Student: A proline on a loop of the target has a cluster of binder side chains around it. What is this site? The target is a YlxR family protein from Actinomycetota: MDRRREPQRSCVGCGRASGRSALLRIALGPGGVVLADPSGRLPGRGAYVHRTSVCVEQAIRRGSIARSLRSGVGPEEARKLREVVERMQGNG

The starting design is a 90-residue minibinder: QPLTDEDYEYLEKAIKLLDEYVKKGKYKEAEKVIKEVVKKFGIKPEDIELAKNFYENQDLESLEKLFKNGYDGHQIYLIAHAHVLKKALQ

Backbone model:
């Protein structure tokens, strides 16, 4: 797909820009809890990451999600994010 | 029913109040805001439970069902606070 036809966002894991359809939006939810938002329809501050375990792990390890959202990412939130992306890669 | 511009302004202000109240531990005040929103938009109890399931388990099917049931992301965000408050008030 032509990248100019979609809003472009940088992946906080690898730094490369992609169309939003290739990215998972990570939103800051109630109580400062980090939530996966694949539709992009939740309000508030968001960070974007490729829908791959490599990019999600890089973003967690480098603290890029926490920096972008200005909120900590706890171990439970990190575990859930990894699980969501694993399901996306495994048809689910 | 489609949300008006006034509805979005209301929801944005309610979100700011809720986030602030939860951050400060003012859970009774936050609960009142949630109850007002639920009443104003006629939010159904079963849909509040879907938001709980999404928030607690990151169940993306529940999130998609909320959108299919006609909820806006602002409404979903607001009612998800109910599960933060339920834990805090127990």
């Amino acid at each position: 797909m032509d990248r100019r036809r979609e809003p472009q966002r940088s992946c906080v894991g690898c730094g490369r820009a992609s169309g939003r359809s290739a990215l998972l939006r990570i939103a800051l939810g109630p109580g400062g809890v980090v939530l996966a938002d694949p539709s992009g329809r939740l309000p508030g501050r968001g960070a974007y990451v490729h829908r791959t375990s490599v990019c999600v792990e890089q973003a967690i390890r480098r603290g890029s999600i926490a920096r972008s959202l200005r909120s900590g990412v706890g171990p439970e939130e990190a575990r859930k994010l990894r699980e969501v992306v694993e399901r996306m890669q495994g048809n689910g | 029913q489609p949300l008006t511009d006034e509805d979005y302004e209301y929801l944005e202000k309610a979100i700011k109040l809720l986030d602030e109240y939860v951050k400060k531990g003012k859970y009774k005040e936050a609960e009142k805001v949630i109850k007002e929103v639920v009443k104003k938009f006629g939010i159904k109890p079963e849909d509040i439970e879907l938001a709980k399931n999404f928030y607690e388990n990151q169940d993306l099917e529940s999130l998609e069902k909320l959108f299919k049931n006609g909820y806006d992301g602002h409404q979903i965000y607001l009612i998800a606070h109910a599960h933060v408050l339920k834990k805090a008030l127990q």

Tutor: That is target P30, met by the binder's third and fifth helices. The site continues across a strand carrying L35, a loop from D37 to P43, and a helix carrying K80 and V84. Every structure and outcome here comes from prediction, and none has been measured.

Student: What happens in the first trial, with the binder swap Y71F?

Tutor: It scores level with the start, which remains the running best. This loop residue has no stable contact with the target, with or without its hydroxyl.

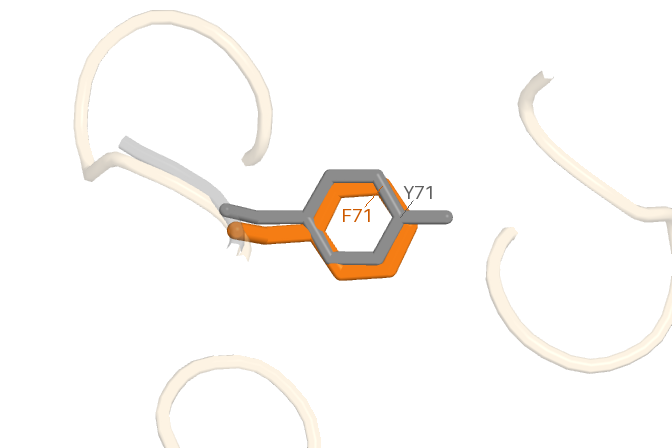
Y71F, with the old side chain gray and the new one orange; target residues, blue in close-ups, are too distant to appear here. Only one of the repeated predictions is pictured each time, with dashes for its possible hydrogen bonds; the text follows the consensus of the predictions, so the two can differ.

Student: And Q58L, in the loop after helix 3?

Tutor: It is predicted to bind more weakly. Glutamine hydrogen-bonds to the backbone of target V34 and A36 and rests against L35 and K80. Leucine trades all that for contact with target V84. Its side chain cannot form hydrogen bonds, which probably makes it a poor partner for this strand edge.

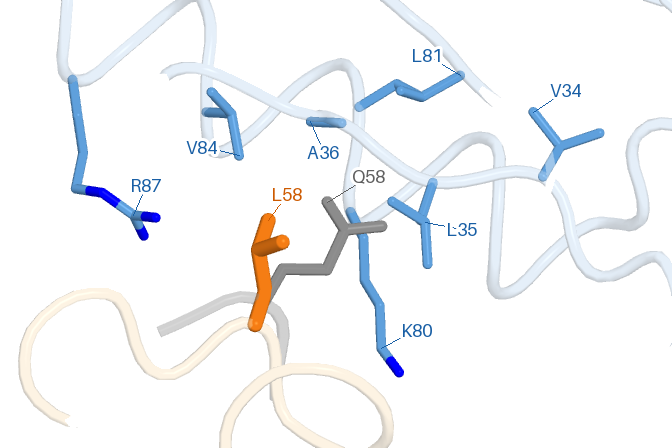
Q58L among target V34, L35, A36, K80 and V84.

Student: What about L60I in helix 4?

Tutor: The predicted effect is neutral. Both isomers meet target P38, and isoleucine also reaches target V84, to no evident benefit. Leucine stays.

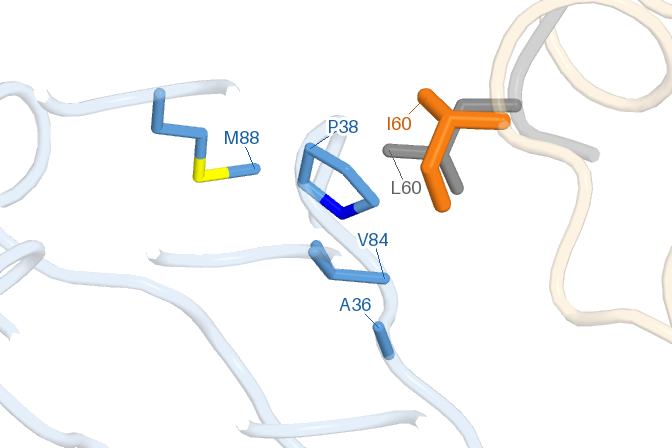
L60I near target A36, P38, V84 and M88.

Student: How does L85V, in helix 5, fare?

Tutor: It is predicted to bind more tightly and becomes the running best. Neither leucine nor the smaller valine keeps a contact with the target. Elsewhere, binder Q58 now nestles against target A36, so the effect may be indirect, but the contacts do not really explain it.

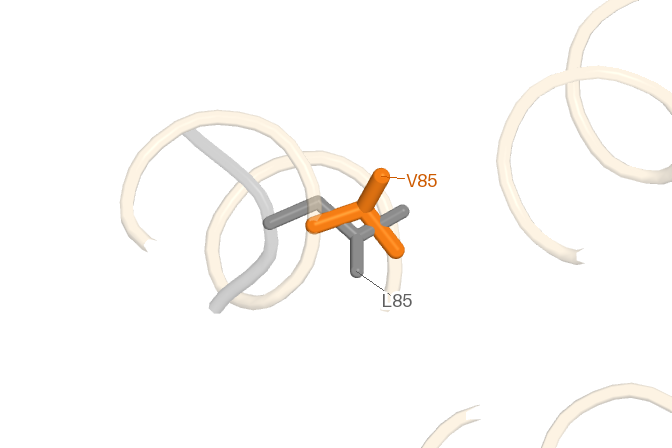
L85V, with no target residue close enough to draw.

Student: With V85 in place, what does L63A do?

Tutor: It scores far below the running best. Leucine in helix 4 lies against target P38, and alanine loses that contact. Binder F54 also leaves target L35, while binder Y55 loses target V33 and its hydrogen bond to P30, meeting G29 and L42 instead. Bulk at 63 seems to help seat the wider interface.

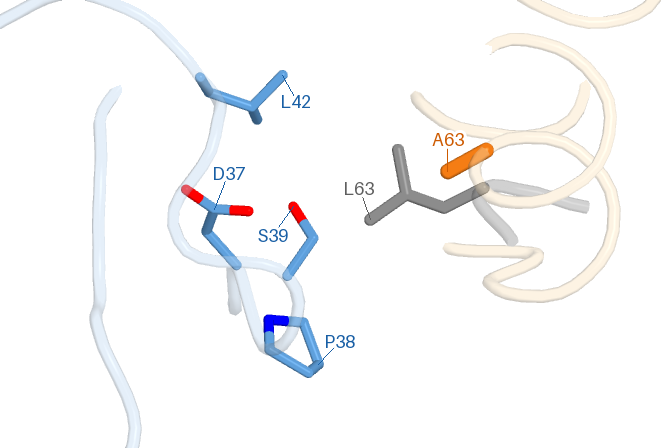
L63A facing target D37, P38, S39 and L42.

Student: Does H74V change anything?

Tutor: It is expected to make little difference, so histidine stays. This helix 5 residue leans on target P43, which valine only grazes. Binder Y55 again gains target G29 and loses V33 and the P30 hydrogen bond, so that shift alone is unlikely to explain the large L63A penalty.

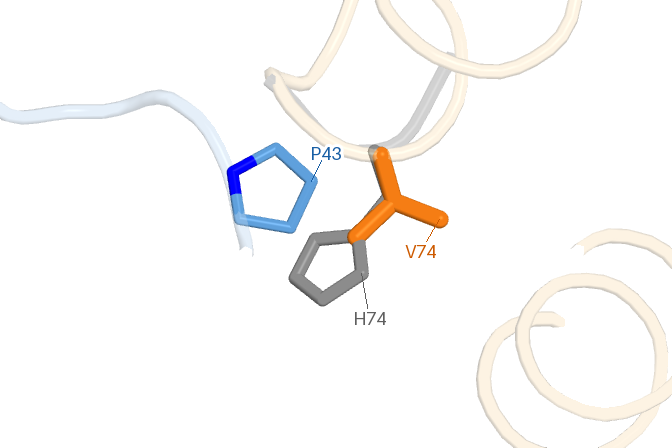
H74V beside target P43.

Student: What about a charge in helix 4, with F67E?

Tutor: It scores about the same and is not kept. Phenylalanine lies against target S39 and R41, whereas glutamate hydrogen-bonds to S39. Binder Q58 exchanges its packing against target A36 for a bond to the V34 backbone, and binder V84 leaves target P30. The gains and losses may cancel.

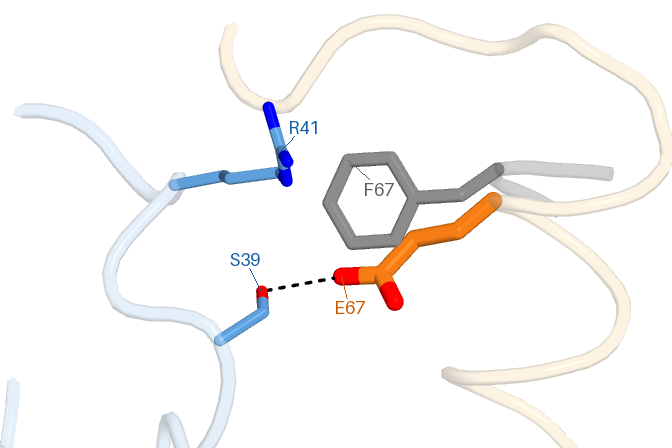
F67E with target S39 and R41.

Student: And Y77L in helix 5?

Tutor: Predicted binding is essentially unchanged, and tyrosine stays. Leucine covers the same target residues, G29, P30 and P43, although binder V84 loses touch with P30. An aromatic ring appears optional here.

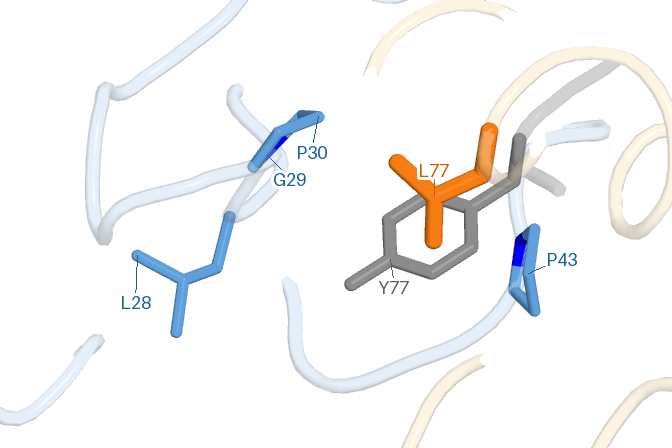
Y77L near target L28, G29, P30 and P43.

Student: Back at position 58, how does Q58Y do?

Tutor: The predicted effect is negative. Tyrosine retains contact with target L35, A36 and K80 and adds L81 and V84, but it hydrogen-bonds to the backbone of V34 instead of A36. Binder A80 also loses target P30. Both replacements for glutamine give up the A36 bond, suggesting that it matters more than added hydrophobic contact.

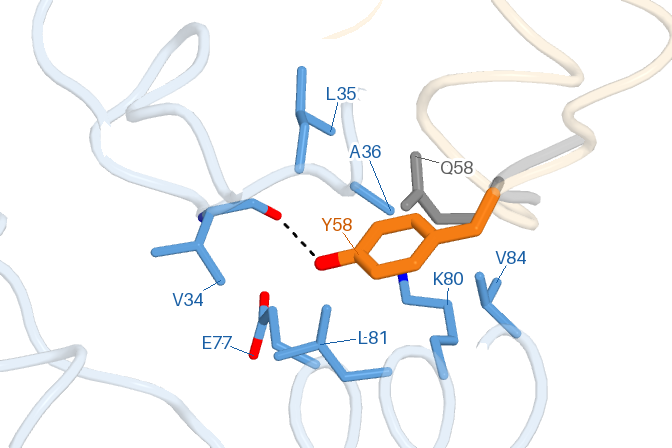
Q58Y among target V34, L35, A36, K80, L81 and V84.

Student: What does L63F do?

Tutor: It ties with the running best, which keeps leucine. The ring extends beyond target P38 to D37, S39 and L42. Taken with the alanine result, this suggests that the position needs a sizeable hydrophobic side chain and that leucine is already big enough.

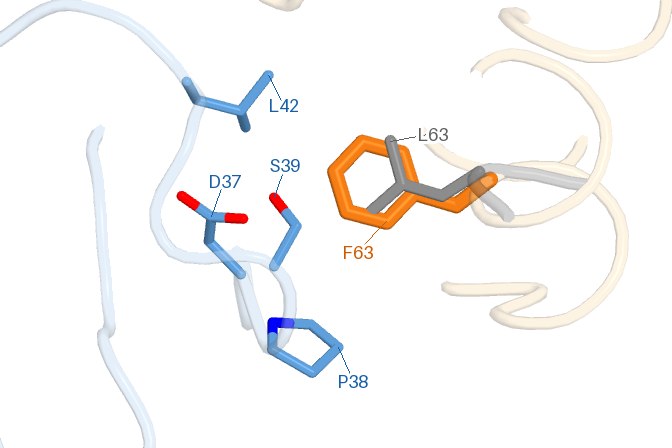
L63F facing target D37, P38, S39 and L42.

Student: And A80M in helix 5?

Tutor: That swap is expected to help, and it joins V85 in the running best. Alanine meets only target P30, while methionine also reaches L35. Its long, flexible, nonpolar side chain plausibly fills space between the proline loop and the strand.

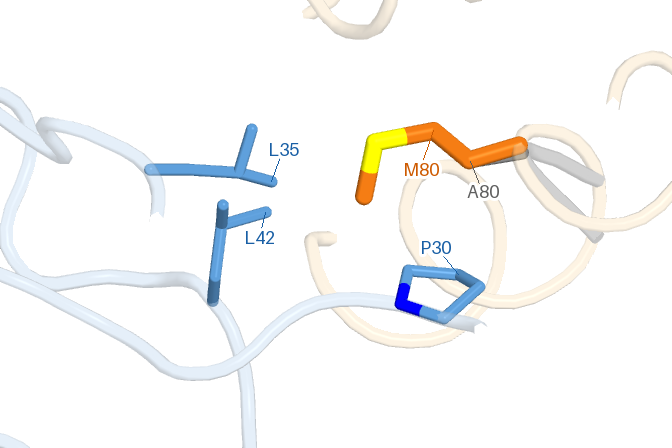
A80M with target P30, L35 and L42.

Student: How does L60I fare alongside M80?

Tutor: Its predicted effect is again neutral. In this design leucine already touches both P38 and V84 of the target, and isoleucine simply matches it, so the swap is left out.

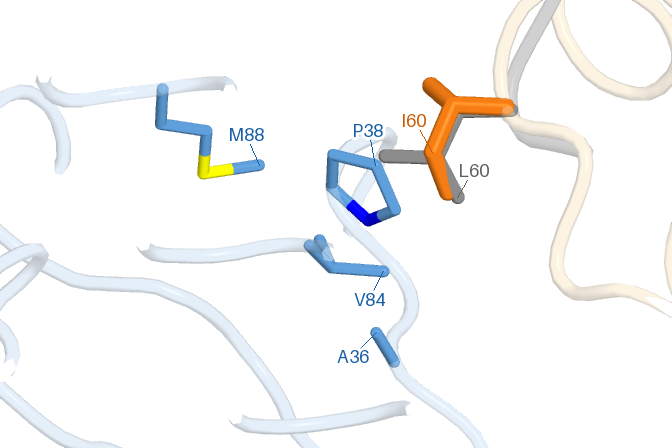
L60I shown with target A36, P38, V84 and M88.

Student: What about V22Y, over in helix 1?

Tutor: It scores on a par with the running best, and valine stays. Valine just brushes target G31, and tyrosine makes fuller contact. A loop glycine offers little surface to bury, which may be why nothing comes of it.

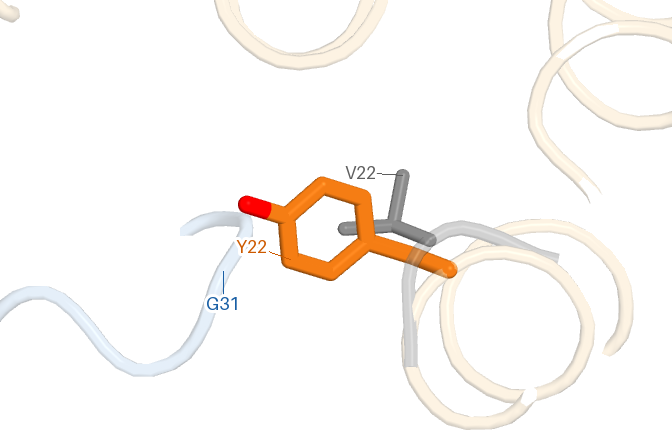
V22Y beside target G31.

Student: And H74M?

Tutor: It is expected neither to help nor to hurt. Methionine sits against target P43 as histidine does, so that contact does not appear to depend on the polar ring. Histidine is retained.

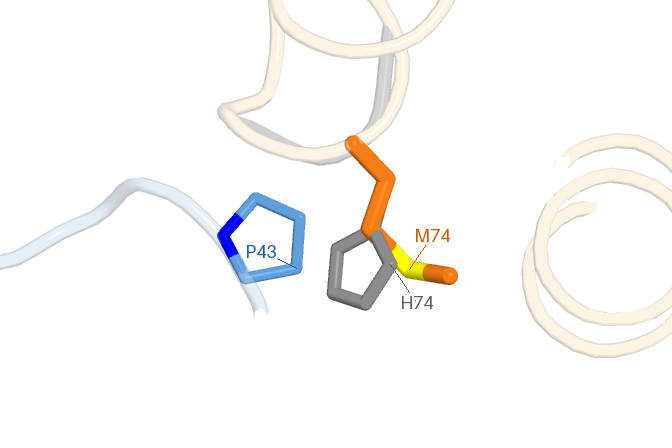
H74M beside target P43.

Student: What happens with Y55W in helix 3?

Tutor: It is predicted to bind more weakly. Tryptophan keeps tyrosine's contacts with target P30, V33 and L35 and adds G29, but the hydrogen bond to the P30 backbone goes. Binder Y77 loses target P30, binder M80 loses target L35, and target V84 passes from binder L60 to Q58. Since H74V loses the same bond without penalty, the larger ring's disturbance of its neighbours probably contributes.

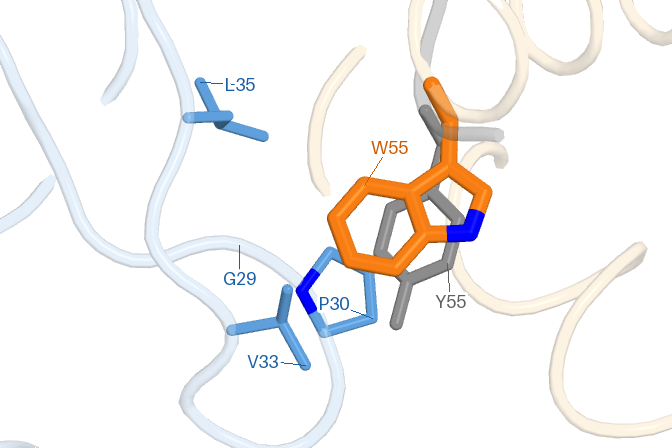
Y55W among target G29, P30, V33 and L35.

Student: How about D19T in helix 1?

Tutor: The prediction hardly moves, so aspartate stays. It only skims target P30, and threonine has no lasting target contact. Binder Y77 gains a hydrogen bond to the backbone of target L28, with no apparent net benefit.

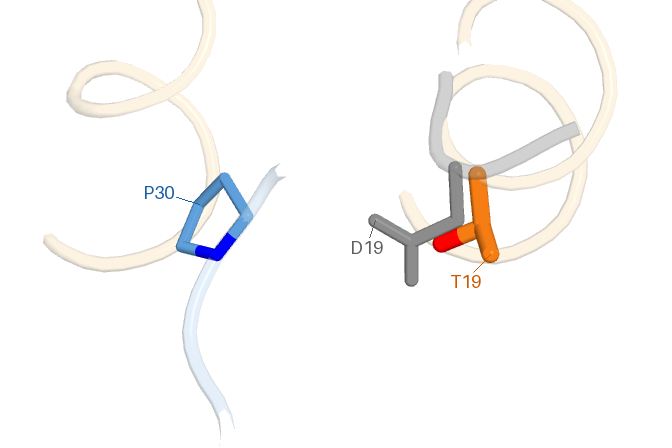
D19T near target P30.

Student: And the same small residue at 77, Y77T?

Tutor: It scores about even and is not adopted. Threonine keeps target P43 but gives up tyrosine's contacts with G29 and P30. Those seem dispensable, perhaps because other binder residues still surround P30.

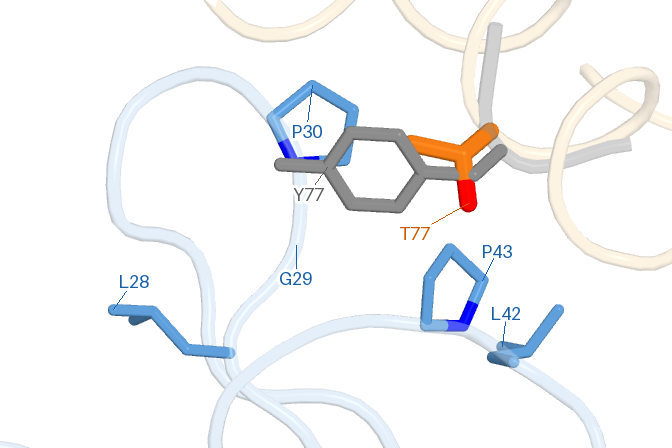
Y77T near target L28, G29, P30, L42 and P43.

Student: What does M80L do?

Tutor: It is predicted to bind about as tightly, and methionine stays. Leucine touches target P30 but not L35, while binder Y77 gains a hydrogen bond to the target's L28 backbone. That bond may compensate, or the advantage over alanine may come from nonpolar bulk more than from reaching L35.

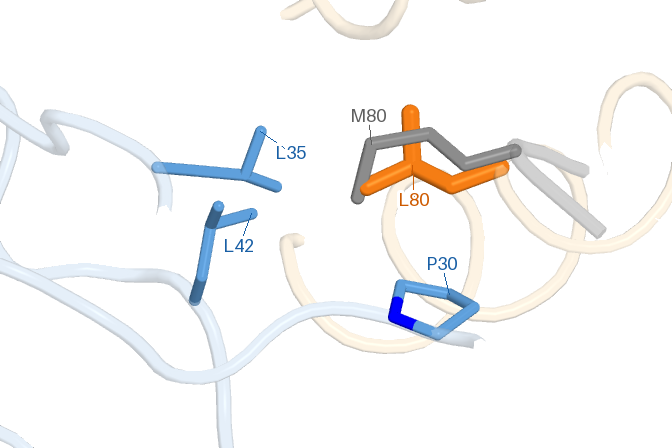
M80L with target P30, L35 and L42.

Student: Which design is best overall?

Tutor: The one carrying L85V and A80M, which is predicted to bind far more tightly than the start and has a confidently modelled interface: QPLTDEDYEYLEKAIKLLDEYVKKGKYKEAEKVIKEVVKKFGIKPEDIELAKNFYENQDLESLEKLFKNGYDGHQIYLIMHAHVVKKALQ

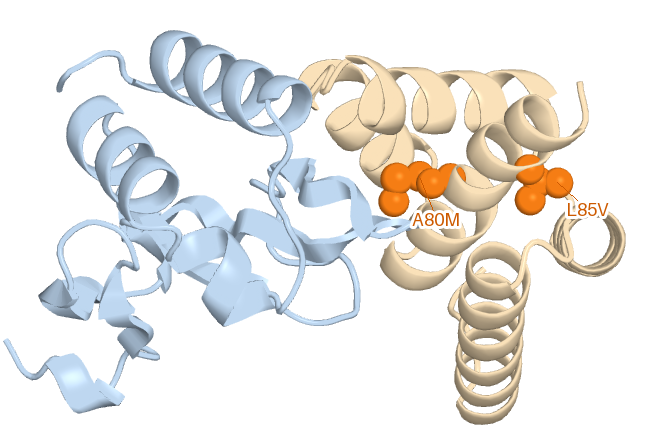
The whole final complex, with the target pale blue, the binder pale orange, and the side chains changed by L85V and A80M as orange spheres.

Student: So what does this target want from a binder?

Tutor: The predictions favor nonpolar cover over target P30, L35, P38 and L42, together with hydrogen bonds to exposed backbone. On the binder, that means tyrosine at 55 beside the proline loop, glutamine at 58 bonding to target A36, leucine or phenylalanine at 63 over target P38, and methionine or leucine at 80 against target P30. Valine is preferred to leucine at 85, for unclear reasons. Binder F54, E56, I76 and H81 also make contact, but no trial tests them.

Binder positions 19, 22, 60, 67, 71, 74 and 77 tolerate the swaps tried, and extra contact alone is no assurance of a gain. The predictions argue against shrinking 63 to alanine, enlarging 55 to tryptophan, or replacing the glutamine at 58 with leucine or tyrosine.